The target is the protein GrpE from Chitinophagaceae.

Target sequence: MHEKEVKNQAEHDELPVDTNEEANPVYQEENLQPQEENVESDGNETEKIKAELSEQKDKYIRLFAEFDNYKRRTSREAMELRQTAGKEIIISMLDILDDMDRAEQQLKESNVDAAISDGVLLVFDKFRKTLQSRGLKPIETLHSDFDVEKDEAVSEIEVPDKKLKGKVVAELQKGYMLNDKLIRFAKVVVGK

Starting nanobody, numbered sequentially along its chain: QVQLVESGGGSAQPGGSLRLSCAVSGSIFNILFMGWFRQAPGKQRELVARIEVKTGITNYADSVKGRFTISRDNGWNTVYLQSNSLKPEDSAVYYCNVVEIIRKSLDIPEYWGQGTQVTVSS

This is the structural model for those sequences.
Amino acid sequence: MHEKEVKNQAEHDELPVDTNEEANPVYQEENLQPQEENVESDGNETEKIKAELSEQKDKYIRLFAEFDNYKRRTSREAMELRQTAGKEIIISMLDILDDMDRAEQQLKESNVDAAISDGVLLVFDKFRKTLQSRGLKPIETLHSDFDVEKDEAVSEIEVPDKKLKGKVVAELQKGYMLNDKLIRFAKVVVGK
Amino acid sequence: QVQLVESGGGSAQPGGSLRLSCAVSGSIFNILFMGWFRQAPGKQRELVARIEVKTGITNYADSVKGRFTISRDNGWNTVYLQSNSLKPEDSAVYYCNVVEIIRKSLDIPEYWGQGTQVTVSS
């Protein structure tokens, strides 16, 4: 189905175009009589103008509503983008955070000079705090109930107390949230 | 190779006490749990007590709460079970158990001792 007939106002409206001859644009006038047009033209012309005014008002209201919806949506999208900017870069750093956690454990279990280990740990803490300032937060898992929304159970281990069944008894890999959105599940061991 | 050697088993009278020891040696780096299991004749092995090495948090089976105490000597890689107010139903072979955590491979391998007999007179 090609086109429904579309109103082409731009080309129909004009005639002796050079200047201000608006009265002549009624080009179906070859059928019109001058005297009737004077009196009834005022009535018909007024109703035609009112109908066109109403149509333009409706179009304006729709355009305004569409623009307002666009502005609200765009503002919301811009806020979301700011909150998640650099997400992929931060995700790539999670493996580094894991390596730092392992290195910290090794320092605690070794006989390394306290001055050296304290210096290294200060650097690790600064890096963690820098990422936290960008909205990165580790998920608290150890000794909590297993939660399928944030935890992945990799292994299960027998526990001596029934109260520990279904609880996280060890964390193999930290999970993380970025601006309250999950970006990596914690990998945990659950009591059984 | 990891080796667990239990000691301190033996005979006791009802209401008596024994202190079990387990020495851990070999190539083991990150111990997650140290604990004690026991197995009476004709019964399944049961977990009695466990200590989480990093935090010192202890957990006990209901049957031994208030009577048994698990502890660790950090300098010696040794875990102890102080067993007080012993009952005839505590008679069993007691096994040391160590759970390692290997985060790089996401694994928790377990190691077992040979066991030590505890006998409480009926």

All the structures and binding outcomes here are predictions from modeled complexes, not measurements.

The first design is E52->G/N59->D, both in the binder's CDR2. E52 hydrogen-bonds to the target's H143, and N59 rests against the target's P160 and L164. Is this variant predicted to bind more tightly or more loosely than the starting nanobody?

Result: Much more loosely, in the prediction. The model cannot place the variant reliably, so its contacts are unknown. Glycine has no side chain to reach H143, and aspartate brings a negative charge toward the target's D161; either could be responsible. The starting nanobody remains the running best.

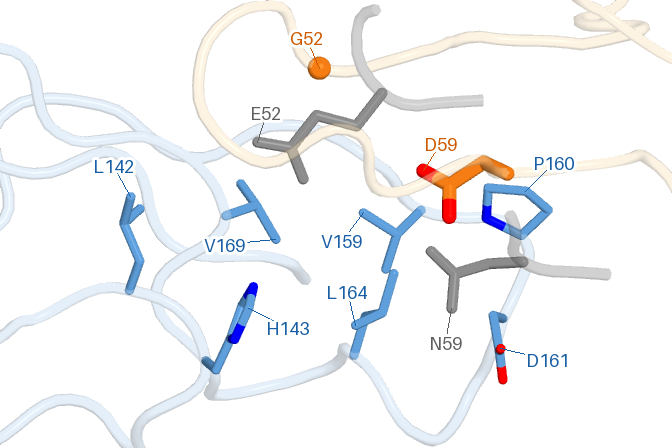
E52->G/N59->D near the target's H143, P160, D161 and L164, with old side chains in gray, new ones in orange and target residues in blue. Here and below, any dashes link polar atoms that lie close in one sampled model; some don't hold up in repeat predictions, and the text doesn't count them.

In CDR3, the binder's E110 only grazes the target's I157. Does E110->I disrupt the association?

Result: Yes, predicted binding falls sharply, and no dependable pose emerges. Isoleucine looks like a natural partner for I157, so that contact does not explain the loss. The loop may need a polar residue here.

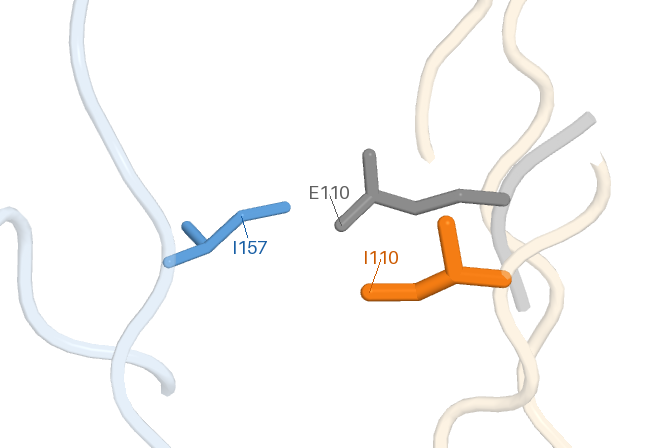
E110->I beside the target's I157.

The binder's R50, in CDR2, hydrogen-bonds to the backbone of E158 in a target strand. What is the verdict on R50->I?

Result: Unfavorable, with far weaker predicted binding and no settled pose. Isoleucine is shorter than arginine and its side chain cannot donate a hydrogen bond, so it probably gives up an important anchor.

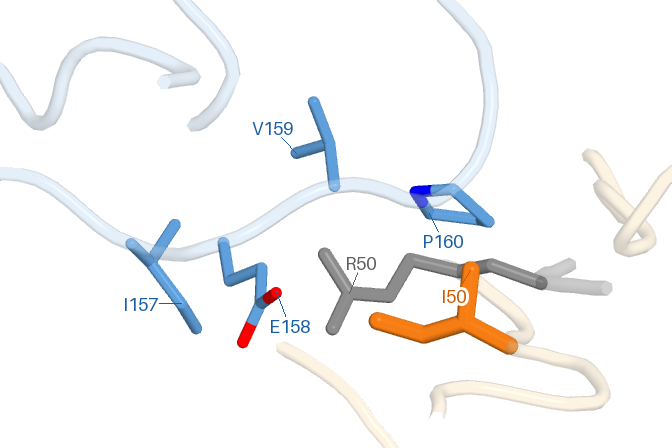
R50->I beside the target's I157, E158, V159 and P160.

N59->M/E110->L puts hydrophobic side chains at the binder's contact with P160 and L164 and at its light contact with I157. Should this variant bind more tightly or more loosely than the running best?

Result: More loosely, according to the model, which leaves the pose uncertain. The changes cannot be separated, but as with E110->I, offering a greasy side chain to a greasy neighbor brings no gain.

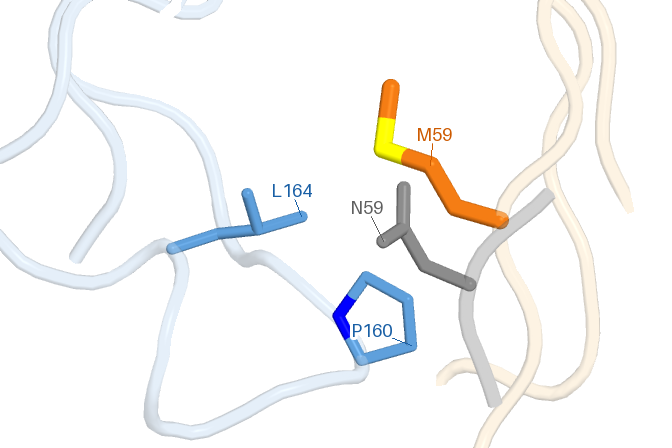
N59->M near the target's P160 and L164.

The binder's F29, in CDR1, has no lasting contact with the target, while N59 lies against P160 and L164. Does F29->R/N59->F disrupt the association?

Result: Yes, predicted binding weakens, and the variant has no reliable placement. Phenylalanine may fit poorly where asparagine sat, or the loss of F29 may alter how CDR1 folds.

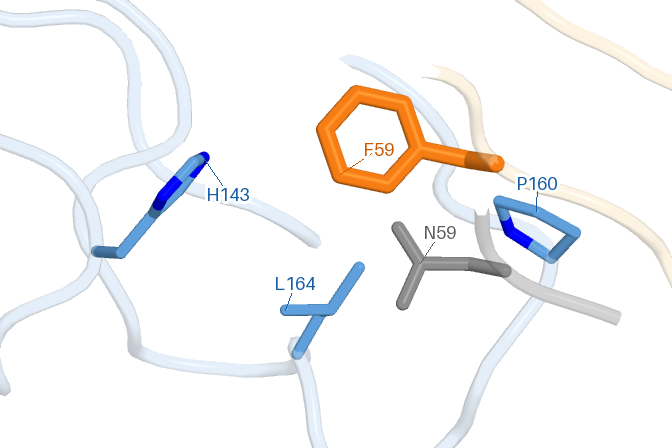
N59->F near the target's H143, P160 and L164.

N59->A/L106->V shortens both the binder's contact with P160 and L164 and a CDR3 leucine that leans on the target's L172 and K187. How does this design fare?

Result: Poorly, with much weaker predicted binding and no trustworthy pose. Both smaller side chains may fall short of their partners. Every replacement of N59 so far has lost ground, although always alongside another change.

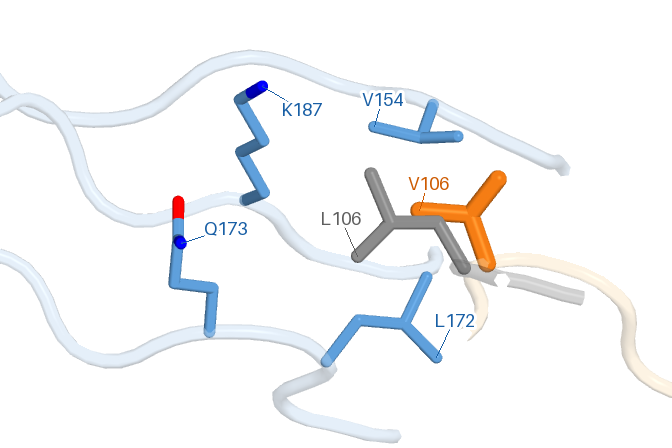
L106->V, laid onto the earlier design's pose, near the target's V154, L172, Q173 and K187.

In CDR3, the binder's R103 hydrogen-bonds to the backbone of the target's E171 and lies against L172. Is R103->L expected to tighten or loosen binding?

Result: It is predicted to loosen binding greatly, and the model settles on no pose. Leucine could in principle still meet L172, so the loss likely reflects arginine's reach or its polar tip.

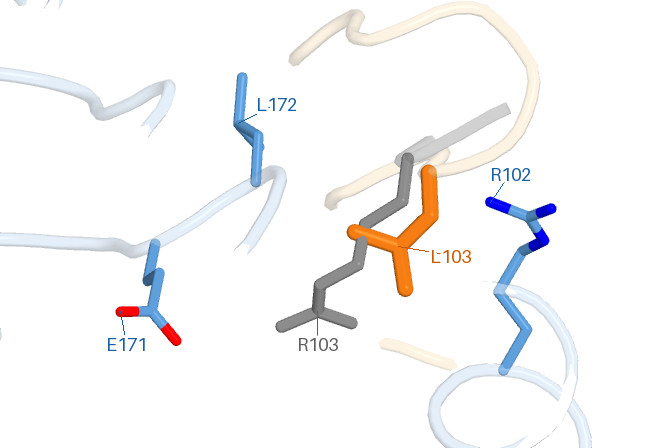
R103->L near the target's R102, E171 and L172.

The binder's F33, in CDR1, sits against I157 and V169 on the target's strands. Does F33->Y disrupt the association?

Result: Yes, severely in the prediction, with no reliable pose. Tyrosine adds only a hydroxyl, but a snug hydrophobic site may offer that group neither room nor a hydrogen-bonding partner.

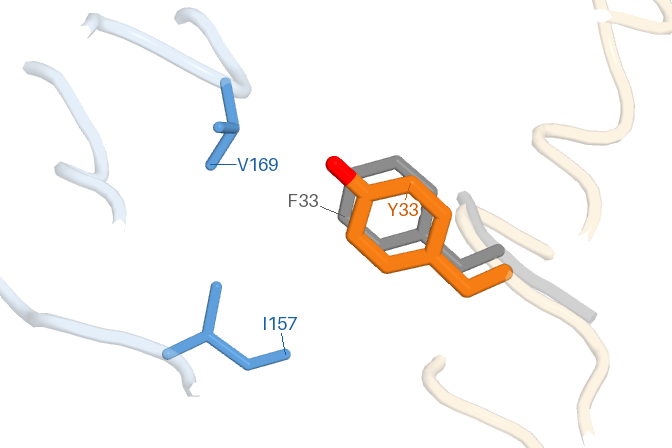
F33->Y beside the target's I157 and V169.

The binder's N30, in CDR1, brushes the target's Q105, and its I108, in CDR3, nestles against S155, I157 and V189. What is the verdict on N30->G/I108->T?

Result: Neutral, with predicted binding about the same. G30 makes no lasting contact, while T108 hydrogen-bonds to S155 and touches L172. Elsewhere, the bond from the binder's E52 to H143 disappears. The new polar contact may offset what is lost, and the starting nanobody stays the running best.

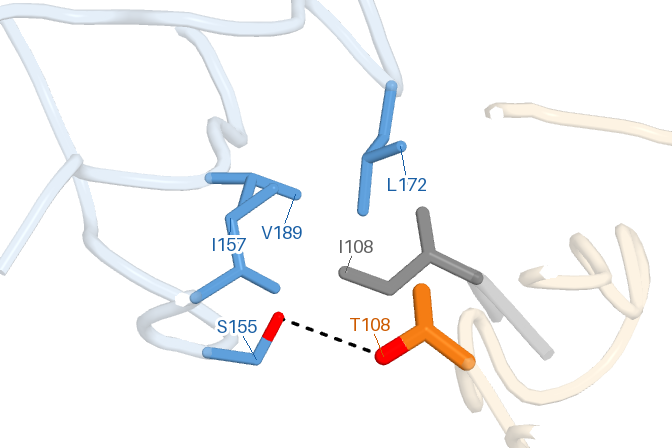
I108->T among the target's S155, I157, L172 and V189.

The binder's M34, in CDR1, makes no sustained contact with the target. Should M34->L bind more tightly or more loosely than the running best?

Result: More tightly, by prediction, and it becomes the running best. L34 makes no sustained contact either, but the binder's E52 now also rests against H143, and its I108 reaches L172. Position 34 usually faces a nanobody's core, so leucine may help indirectly by adjusting how the loops sit.

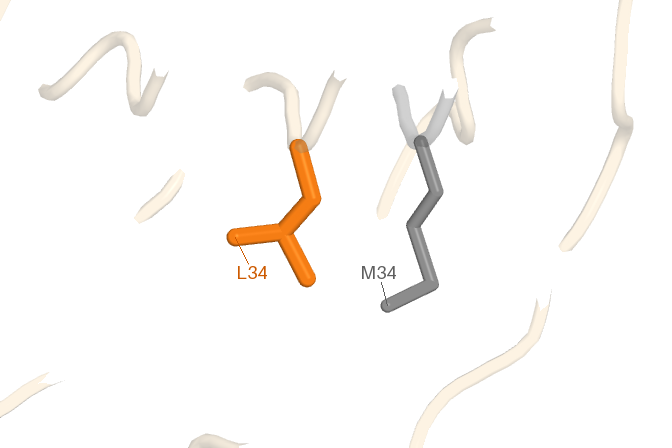
M34->L, with no target residue close enough to be drawn.

With L34 carried forward, the binder's R50 still hydrogen-bonds to the backbone of E158. Does R50->S disrupt the association?

Result: Yes, predicted binding drops steeply, and the pose is unresolved. Serine can form hydrogen bonds but is probably too short to make this one. Together with R50->I, this suggests the position needs both length and a donor.

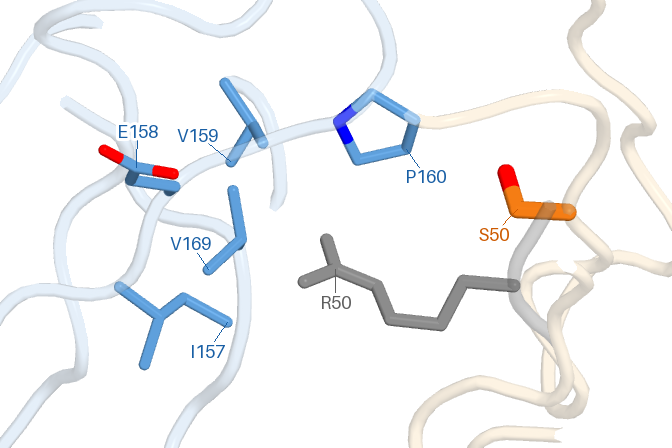
R50->S near the target's I157, E158, V159, P160 and V169.

In the running best, the binder's V99 in CDR3 touches I157, and its R103 now lies against the target's R102, close to a like charge. How does V99->A/R103->K fare?

Result: Badly, with far weaker predicted binding and no credible pose. Alanine covers less of I157, and lysine keeps the positive charge while losing the flat guanidinium group that can stack on another arginine. Either change may account for the loss.

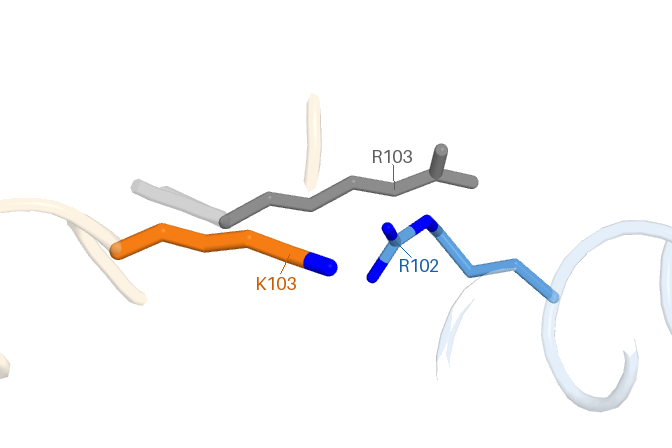
R103->K beside the target's R102.

The binder's V53, in CDR2, just skims E109 on a target helix. Is V53->T expected to tighten or loosen binding?

Result: Predicted binding loosens. T53 skims Q105 instead. Threonine has nearly the shape of valine, so its polarity may be the cost, but such faint contacts explain little.

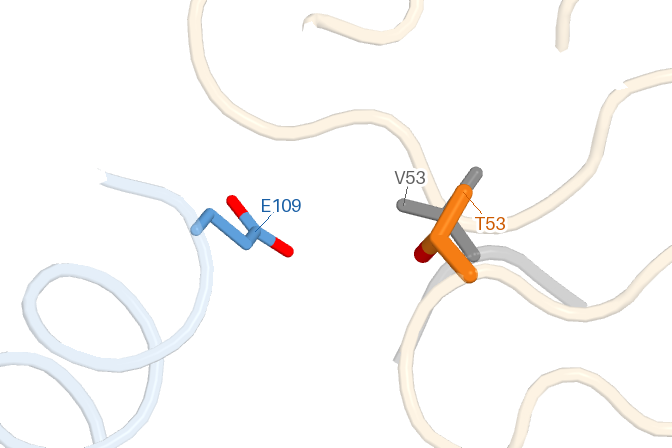
V53->T near the target's E109.

The binder's K54, in CDR2, lightly touches Q105, and its I101, in CDR3, rests on L172. Does K54->T/I101->L disrupt the association?

Result: No, predicted association is about unchanged. T54 still grazes Q105 and L101 still meets L172, suggesting that neither site demands an exact shape. The changes are not kept.

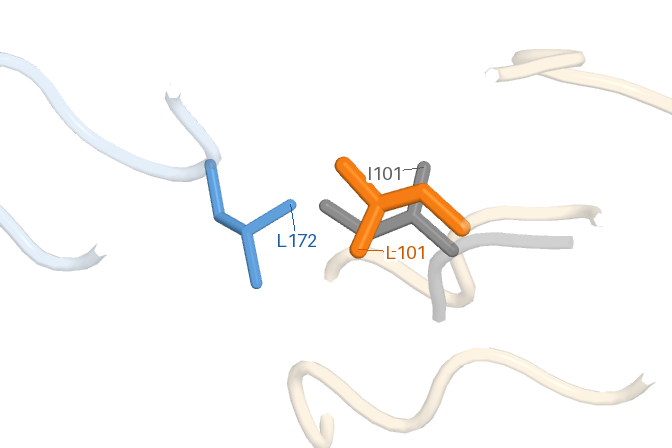
I101->L beside the target's L172.

In the running best, the binder's F33 covers I157, V169 and A170, while R50 holds the backbone of E158. What is the verdict on F33->V/R50->S?

Result: Unfavorable, with much weaker predicted binding and no dependable placement. R50->S causes a large loss by itself, so valine cannot be judged separately, although it offers much less surface than phenylalanine.

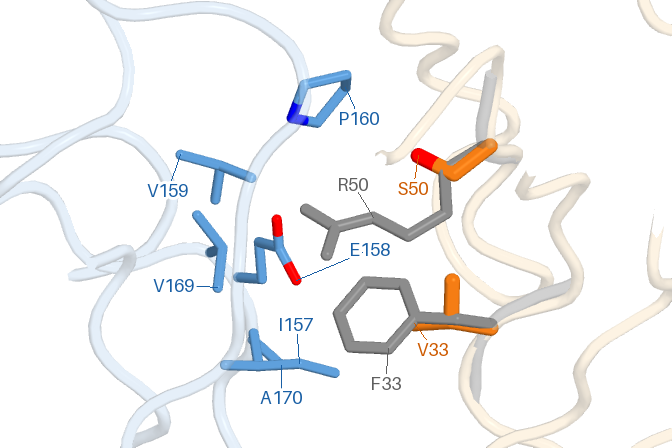
F33->V/R50->S, laid onto the earlier design's pose, near the target's I157, E158, V169 and A170.

I101->E/E110->Q moves a negative charge within the binder's CDR3. I101 rests on L172, and E110 has no lasting target contact in the running best. Should this variant bind more tightly or more loosely?

Result: More tightly, in the prediction, and it becomes the running best. E101 still lies against L172, presumably through its carbon stem, and Q110 grazes I157. Glutamate may suit the neighborhood of the target's positive R102, though no salt bridge appears, and glutamine keeps position 110 polar. Neither change can take the credit alone.

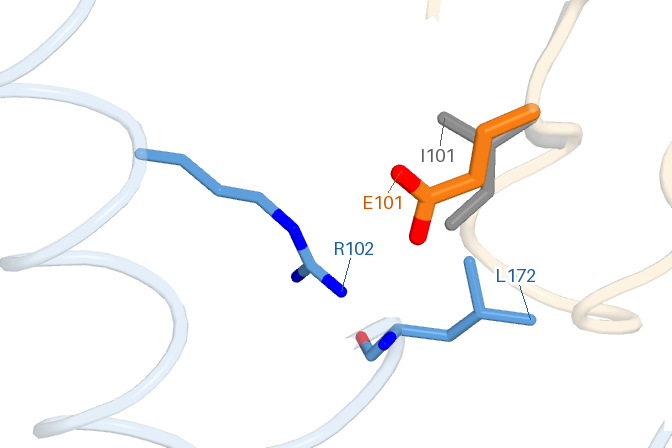
I101->E near the target's R102 and L172.

With L34, E101 and Q110 in place, the binder's K54 still only brushes Q105. Does K54->R disrupt the association?

Result: No, predicted binding is about the same. R54 lies more fully against Q105, but the added contact brings no clear gain, as might be expected at a tolerant edge of the interface. The change is not kept.

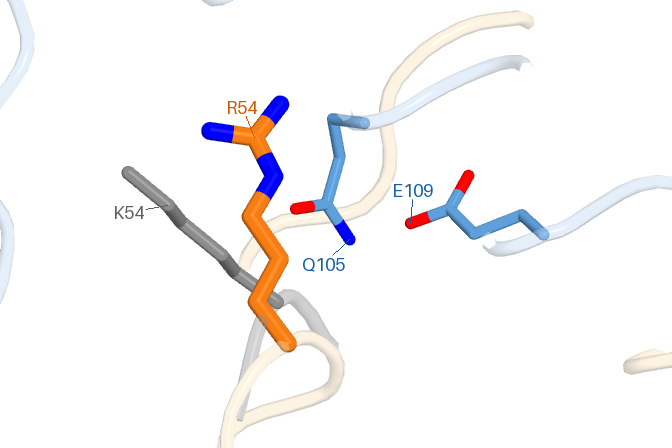
K54->R near the target's Q105 and E109.

The best design overall is M34->L/I101->E/E110->Q. It is predicted to bind far better than the starting nanobody, with moderate confidence in the modeled interface.

Final sequence: QVQLVESGGGSAQPGGSLRLSCAVSGSIFNILFLGWFRQAPGKQRELVARIEVKTGITNYADSVKGRFTISRDNGWNTVYLQSNSLKPEDSAVYYCNVVEEIRKSLDIPQYWGQGTQVTVSS

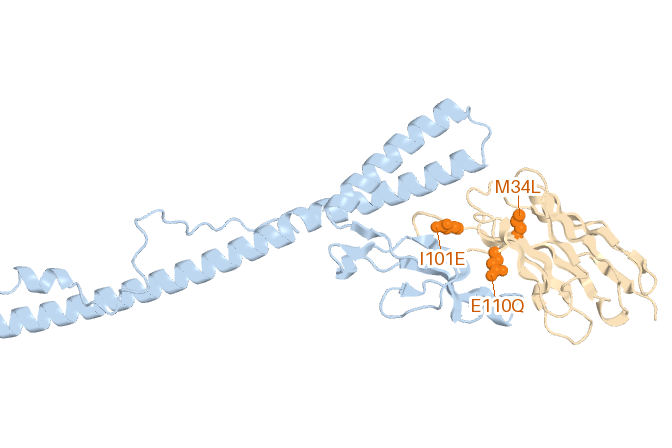
The final complex, with the target in pale blue, the binder in pale orange and the side chains that differ from the start as orange spheres.

The predictions favor a binder that covers the hydrophobic face of the target's strands. The binder's F33 and V99 meet I157, with F33 also covering V169 and A170, while L32, E101, L106 and I108 gather around L172. Along the target's neighboring loop, the binder's L47 lies against V159 and P160, N59 meets P160 and L164, and K65 forms a salt bridge with D161, though L47 and K65 are never varied.

The clearest preferences, each tested by a lone change, are for phenylalanine at binder position 33, arginine at 50 to reach the backbone of E158, arginine over leucine at 103, valine over threonine at 53, and leucine over methionine at 34. The predictions also favor glutamate at 101 paired with glutamine at 110. E52, N59, V99 and L106 are best kept, although that evidence comes only from combined changes. Positions 30, 54 and 108 appear more forgiving.

The changes the predictions disfavor are adding a hydroxyl to F33, shortening R50, and making position 103 or 110 hydrophobic. A hydrophobic neighbor on this target is not, by itself, a reason to choose a hydrophobic side chain.